A surface rich in nonpolar side chains, with charged and polar groups scattered among them, poses a double problem: a binder has to cover the greasy parts closely without stranding a charge away from water. The site on this DUF5659 domain-containing protein is such a surface, built mostly from helices with some strand alongside.

The target sequence is: MTTSSQNNVFVTSDIAIAAYLATHGFSLTECKRLPDGRFYFEFDDADNKARAKSVEFVNSDCCKFDNHVRNLKKILYKS

The starting design, a 74-residue minibinder, is: QNAAAKSLIRMLTLYLNGKPISVAILDDDDDDDDDSEAGRRLKFIKRFFRILMKSPEGRKFIKAFAILFLKVMQ

The predicted pose of the binder on its target:
Amino acid sequence: MTTSSQNNVFVTSDIAIAAYLATHGFSLTECKRLPDGRFYFEFDDADNKARAKSVEFVNSDCCKFDNHVRNLKKILYKS
Amino acid sequence: QNAAAKSLIRMLTLYLNGKPISVAILDDDDDDDDDSEAGRRLKFIKRFFRILMKSPEGRKFIKAFAILFLKVMQ
Repeated sequence: MTTSSQNNVFVTSDIAIAAYLATHGFSLTECKRLPDGRFYFEFDDADNKARAKSVEFVNSDCCKFDNHVRNLKKILYKS
Repeated sequence: QNAAAKSLIRMLTLYLNGKPISVAILDDDDDDDDDSEAGRRLKFIKRFFRILMKSPEGRKFIKAFAILFLKVMQ
């Protein structure tokens, strides 16, 4: 019996995409801060469906919520 | 000032601690006389928070978002 250890993973640094995937049944397997300060969110994606789900996110109210959070952060850091 | 950022953090924290949605949103005092760009962004954030709370999917998203957002803000 041969066991393949190669699984597709999906990686994003976007909090909202990570939350959206977690909401839709994807398993968050890694969550860490990278040396450059950005966050690393890794999901198990054996069926290679996370990309399509991330496209769905773009038109969702979840994305609208996140857009306003991002704009708030931009205002706070512009000064 | 970072008052709007503090309000967002507090709203998400209260929600994760099991407070009712109305308490999480309204605990932030009356922000309706805040004409700053940051205040307007916070009002939109609260508006979409309420919209997302209307569905099980939206509630799950906000919970996951809050966990990750607060982790990033640390």

The structures and outcomes here all come from a predictive model, so every effect on binding is an informed guess and none is a measurement. At the start, the binder meets the target mainly through helices 2 and 3, with a little help from helix 1. Mutations always refer to the binder, and each mutant is compared with the reference, meaning the best design so far.

V72E underperforms the starting design in silico by a wide margin. The valine, near the end of helix 3, rests against the target's I15 and F39 and makes a backbone hydrogen bond to its R33. With glutamate there is no reliable placement of the binder. The likely trouble is the cost of taking a carboxylate out of water and setting it among nonpolar groups.

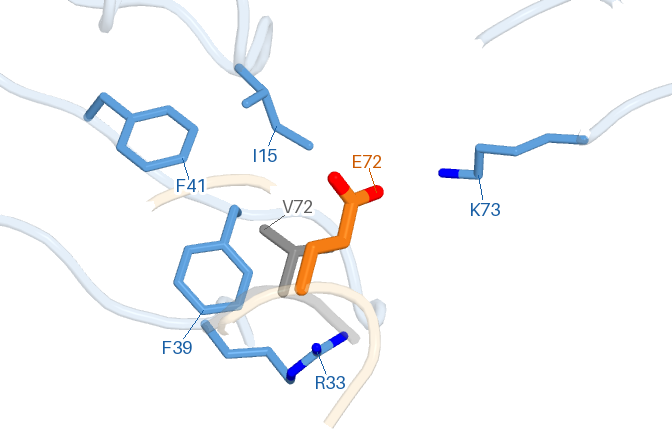
V72E laid onto the earlier pose, with the old side chain in gray, the new one in orange, and target residues including I15, R33 and F39 in blue. Each close-up shows one of several predicted models, with close polar atoms joined by dashes; only those that persist from model to model count as bonds in the text.

Q1S outperforms the reference in silico. The glutamine, in the loop at the binder's N terminus, has no consistent partner, and the serine only grazes the target's L76. So faint a contact does not explain the gain, but Q1S is carried forward.

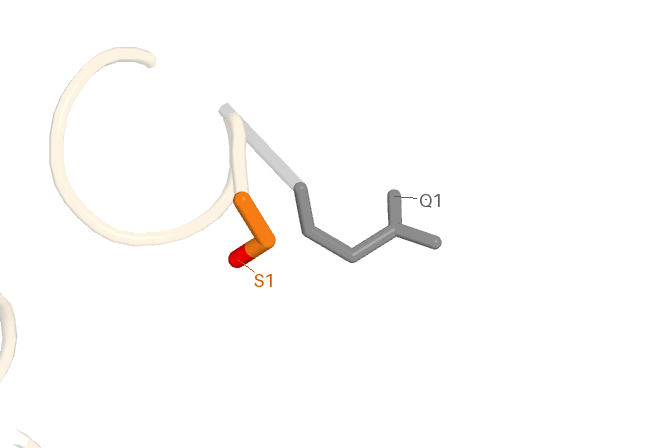
Q1S, with no target residue near enough to be drawn.

The double mutant K60L/F61I, in helix 3, underperforms badly. In the reference, the lysine leans on the target's T23, while the phenylalanine sits among target residues A16, A19, Y20 and C62 and makes a backbone hydrogen bond to T23. The mutant has no dependable pose. A short, branched isoleucine probably cannot fill the space of a flat ring, although the two mutations cannot be judged separately.

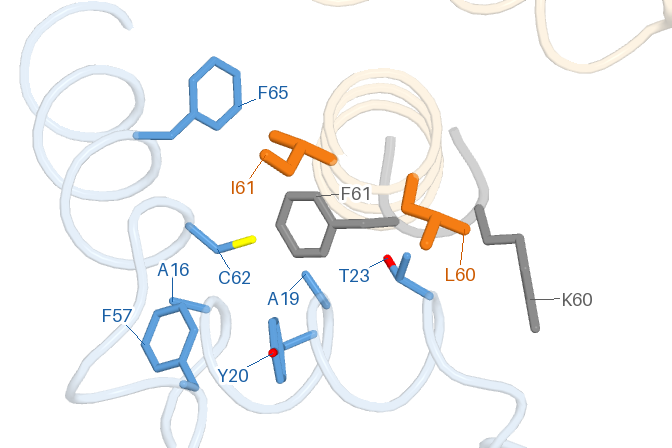
K60L/F61I with target residues including A16, A19, Y20, T23 and C62.

V72E, now on the Q1S background, again underperforms by a wide margin. Here the valine touches the target's F39 and keeps the backbone hydrogen bond to its R33, whereas the glutamate mutant cannot be placed with confidence. The serine at the other end of the chain evidently offers no rescue.

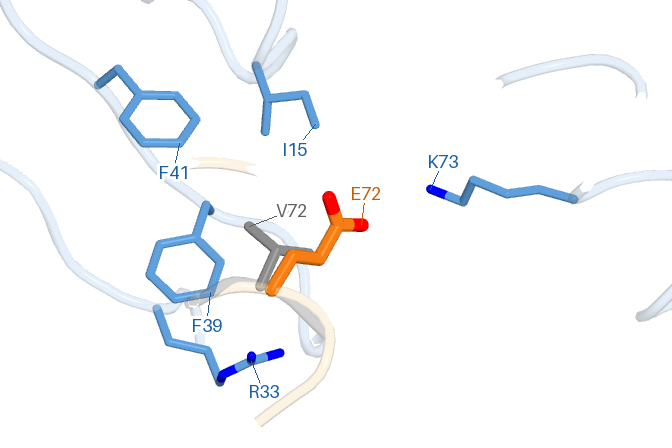
V72E superimposed on the earlier pose, beside target residues I15, R33, F39, F41 and K73.

With R41E/I62L, the design outperforms the reference in silico, and both mutations are kept. The arginine in helix 2 lies against the target's N71 and L72. Glutamate preserves that packing and adds hydrogen bonds to the target's H68 and N71, both of which can donate to a carboxylate. In helix 3, leucine touches the target's F65 just as isoleucine does. Elsewhere, binder E37 gains a salt bridge to target K78, and binder L68 loses touch with target I15. The new hydrogen bonds are a tempting explanation, but neither mutation is tested alone.

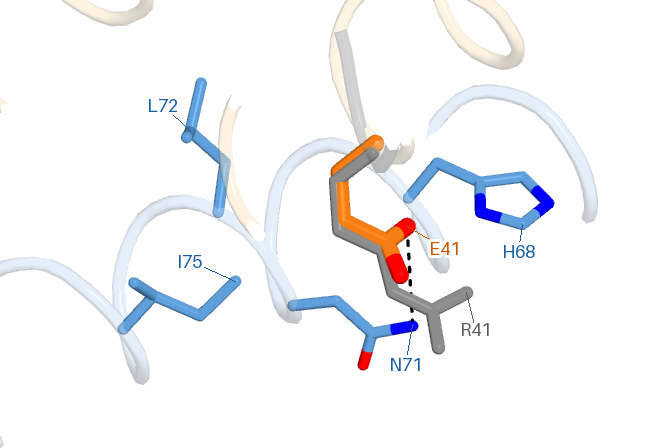
R41E with target residues H68, N71, L72 and I75.

F48V/F61Y heavily underperforms this new reference. Binder F48, in helix 2, spans the target's K64, F65 and H68, and binder F61 occupies its pocket around target A16, A19, Y20 and C62. No convincing complex emerges once both are changed. Valine offers much less surface than a ring, and tyrosine brings a hydroxyl into a largely nonpolar space, so either or both could be responsible.

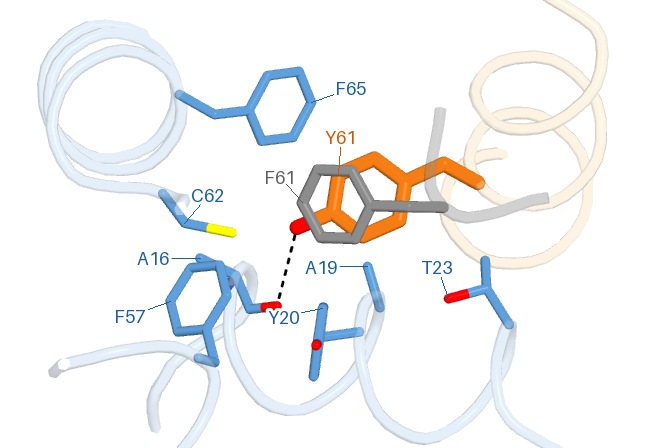
F61Y with target residues including A16, A19, Y20, F57 and C62.

F49R underperforms in silico. Old and new side chains both reach from helix 2 to the target's F65, but a flexible, charged arginine is presumably a poorer neighbor there than another ring. The effects also spread: binder E37 loses its salt bridge, and binder V72 loses its contact with target I15 and its backbone hydrogen bond to target R33, although binder L68 regains I15.

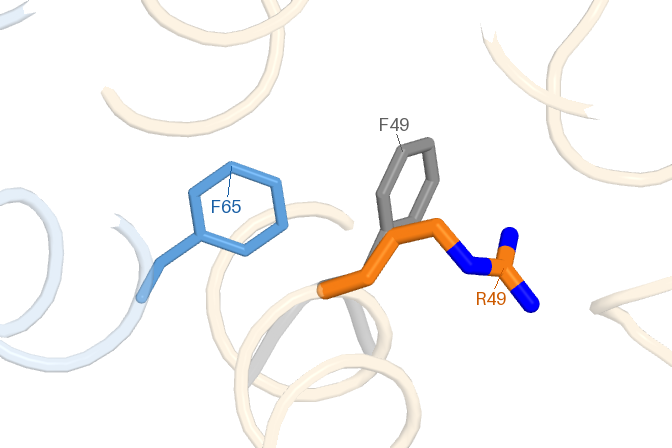
F49R beside the target's F65.

The single mutation F61M underperforms by a large margin. Methionine still touches the target's A16, A19, Y20 and C62 and even adds F57, but the backbone hydrogen bond to T23 is gone. Binder A4 and L8 let go of target L72 and V69, and binder E41 loses its hydrogen bond to target N71, while binder L68 picks up target I15. Taken with the isoleucine and tyrosine mutants, this suggests that the pocket favors the particular shape of a plain phenyl ring.

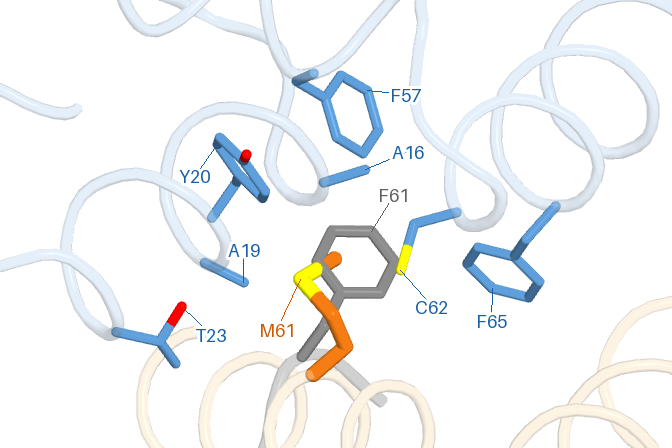
F61M among target residues including A16, A19, Y20, T23, F57 and C62.

F49M/I51T, both in helix 2, underperforms the reference. Methionine keeps the contact with the target's F65, and threonine, like isoleucine, only brushes the target's D61. The contacts therefore leave the loss unexplained, and it cannot be assigned to either mutation.

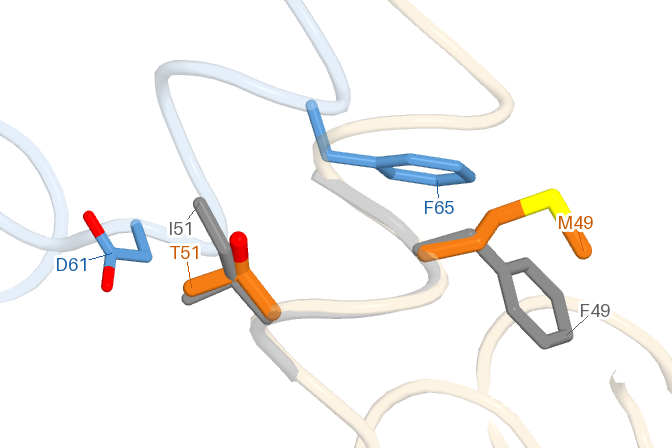
F49M/I51T with target residues D61 and F65.

I45V also underperforms in silico. From the middle of helix 2, isoleucine touches the target's F65, H68, V69 and L72. Valine has the same branching but is one carbon smaller, and it no longer reaches L72. That extra carbon seems to matter for filling the space between the helices.

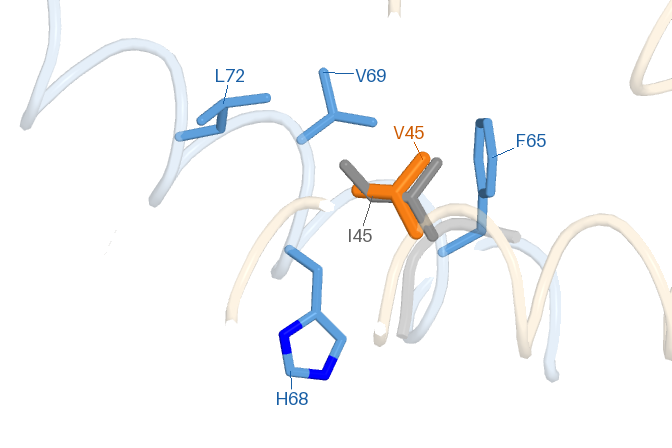
I45V facing target residues F65, H68, V69 and L72.

E37D comes out about level with the reference, which stays as it is. Aspartate still lies against the target's I75, but the shorter side chain gives up the salt bridge to its K78. That ion pair apparently contributes little, as is common where water competes for both charges.

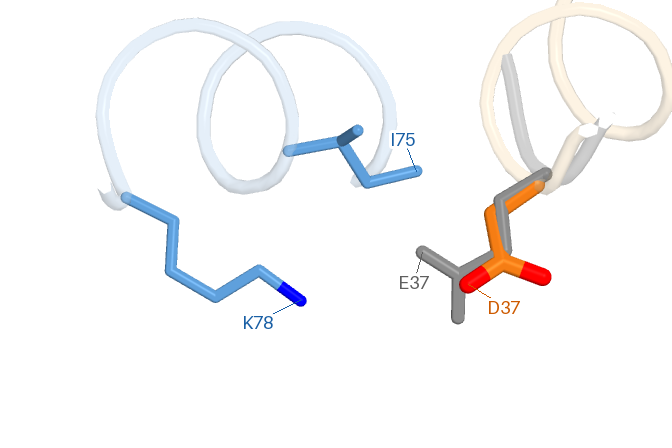
E37D with target residues I75 and K78.

In helix 3, F69L underperforms the reference. The phenylalanine rests on the target's V69, whereas leucine contacts the target's I15 instead, and binder V72 loses its own contact with I15. The smaller side chain may be rearranging the local packing without replacing the surface that the ring provides.

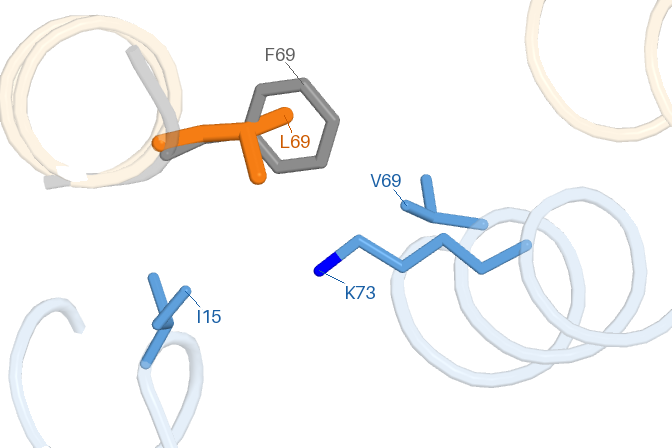
F69L with target residues I15, V69 and K73.

V72A underperforms severely in silico. The reference valine contacts the target's I15 and F39 and has its backbone hydrogen bond to R33, while the alanine mutant yields no trustworthy pose. Since alanine is neutral, charge cannot be the whole story at this position. It appears to need nonpolar bulk, which alanine lacks and which glutamate supplies poorly.

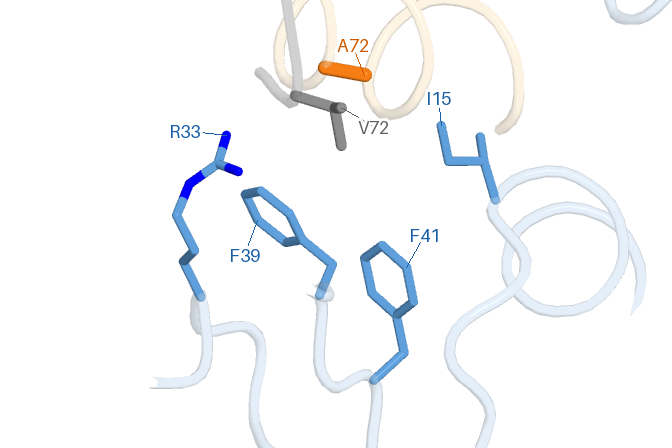
V72A laid onto the earlier pose, with target residues I15, R33, F39 and F41.

F65R outperforms the reference in silico and is carried forward with Q1S/R41E/I62L. The binder's phenylalanine, in helix 3, contacts the target's I15, A16, F65 and V69, while arginine lies against I15 and A19. Helix 1 changes its grip as well: binder N2 and K6 gain target L76, and K6 also reaches target Y77, while binder A4 and L8 leave target L72 and V69. The salt bridge from binder E37 disappears.

Trading a well-surrounded ring for a charge would usually be expected to hurt. Arginine, though, can pack with its aliphatic stem while its tip stays hydrated, and the predicted benefit may come from the reseating of helix 1 more than from the arginine's own contacts.

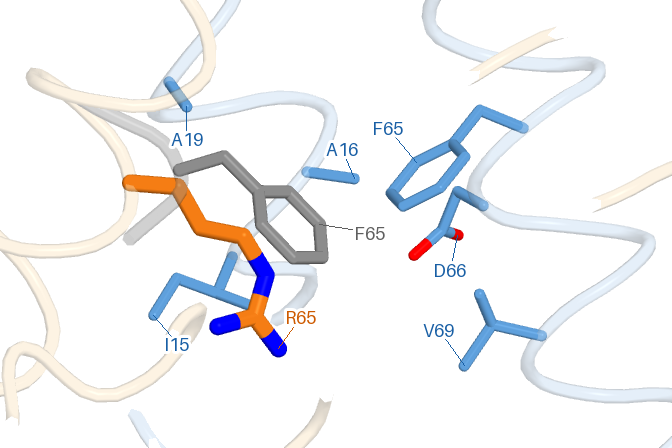
F65R with target residues I15, A16, A19, F65, D66 and V69.

Against this reference, F48P underperforms. The ring covers the target's D61, K64, F65 and H68, and proline retains only F65. Proline also lacks the amide hydrogen that a helix uses for its backbone bonding, so a distortion of helix 2 may add to the loss of surface.

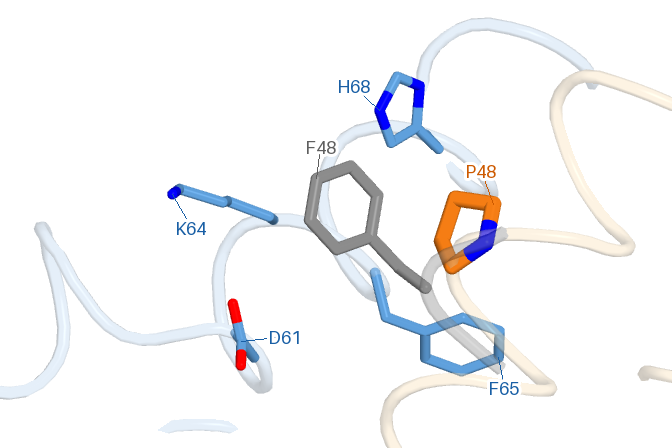
F48P with target residues D61, K64, F65 and H68.

I51T, this time alone, underperforms by a wide margin. In the current reference the isoleucine sits against the target's D61, which threonine hardly reaches. Binder N2 loses target L76, binder T13 loses a hydrogen bond to target K73, and binder L68 loses target L28, although binder L62 gains target F65. Threonine is smaller, more polar and less suited to a helix, so it may disturb how the whole bundle sits. The earlier F49M/I51T costs less, but on a different background.

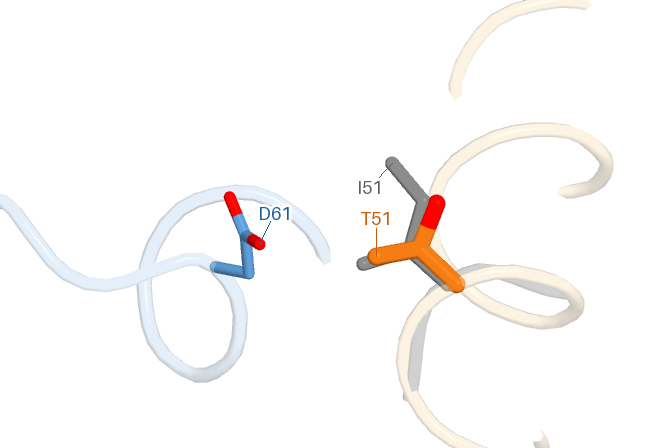
I51T beside the target's D61.

I9W underperforms in silico. In the reseated helix 1, isoleucine nestles among the target's L72, K73, L76 and Y77, whereas tryptophan finds no lasting contact. Binder A5 loses target L76, the hydrogen bond from binder T13 goes, and binder L12 shifts from target F65 to V69 as binder L62 picks up F65. The indole is probably too large for this niche.

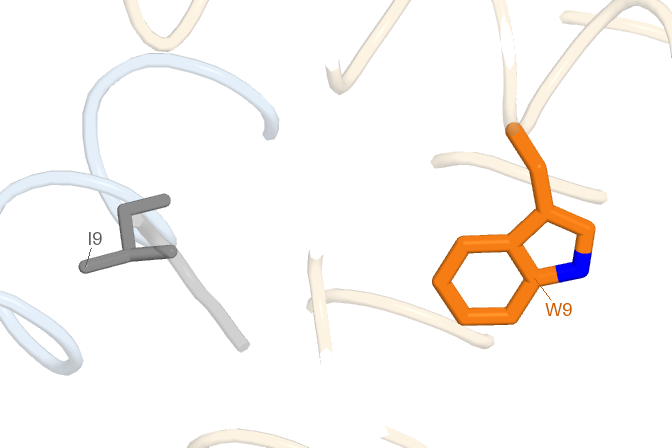
I9W, with the old binder laid onto the new pose and no target residue close enough to be drawn.

F49M/V72E strongly underperforms the reference. Methionine again holds on to the target's F65. The valine by now lies against the target's strand residues C31, K32, R33, F39 and F41, and glutamate abandons them to touch target I15 and form a salt bridge with target K73. Binder K6 loses target L76 and Y77, and binder I9 cedes target L72 to binder L8. Binder E37 regains its salt bridge, and binder A38 meets target I75. The new ion pairs evidently do not make up for the losses. This fits the other mutants at position 72, though F49M may share the blame.

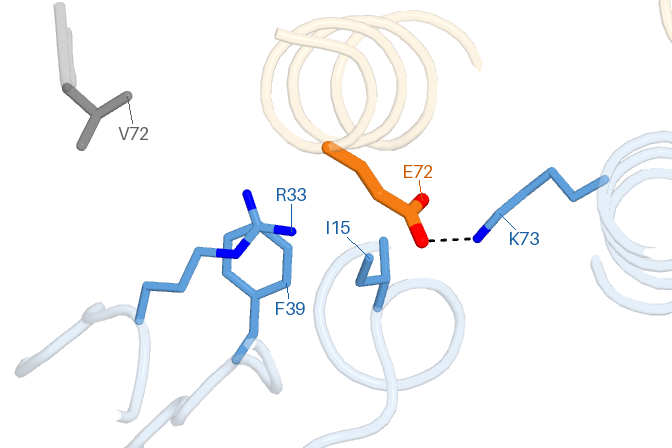
V72E, with the old binder laid onto the new pose, near target residues I15, R33, F39 and K73.

E37F roughly ties with the reference and is not adopted. Glutamate rests against the target's I75, and phenylalanine only skims it. As with aspartate, this position in helix 2 seems tolerant, and a larger nonpolar side chain brings no evident benefit when it has so little to lie on.

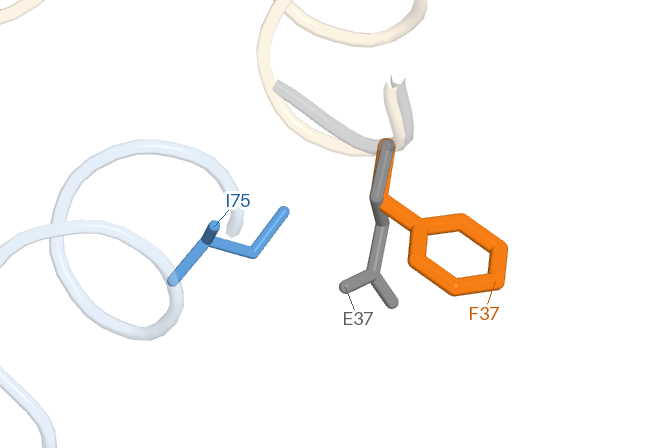
E37F beside the target's I75.

The best design overall is Q1S/R41E/I62L/F65R, which far outperforms the start in silico and has a confidently predicted interface.

Its sequence is: SNAAAKSLIRMLTLYLNGKPISVAILDDDDDDDDDSEAGRELKFIKRFFRILMKSPEGRKFLKARAILFLKVMQ

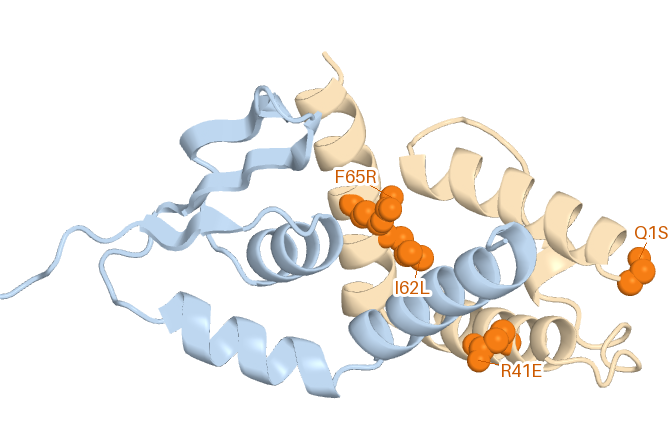
The whole final complex, with the target in pale blue, the binder in pale orange, and the side chains that differ from the start as orange spheres.

The predictions favor a binder that covers this site with closely fitted nonpolar side chains from all three helices. On helix 3, they favor phenylalanine at 61 for the pocket around target A16, A19, Y20 and C62, valine at 72 against the target's strands, and phenylalanine over leucine at 69. On helix 2, they favor isoleucine at 45 and aromatic rings at 48 and 49 along the target helix that carries F65 and H68, with isoleucine at 51 beside target D61. On helix 1, isoleucine at 9 suits the niche between target L72 and Y77.

Charge is accepted at particular places: glutamate at binder position 41, introduced together with leucine at 62, can hydrogen bond to target H68, and arginine is preferred to phenylalanine at binder position 65. Binder position 37 tolerates both substitutions tried. What the predictions disfavor is replacing the ring at 61, putting glutamate or alanine at 72, trimming the side chains at 45, 48 or 51, placing arginine at 49 or tryptophan at 9, and giving up fitted nonpolar packing in exchange for a salt bridge.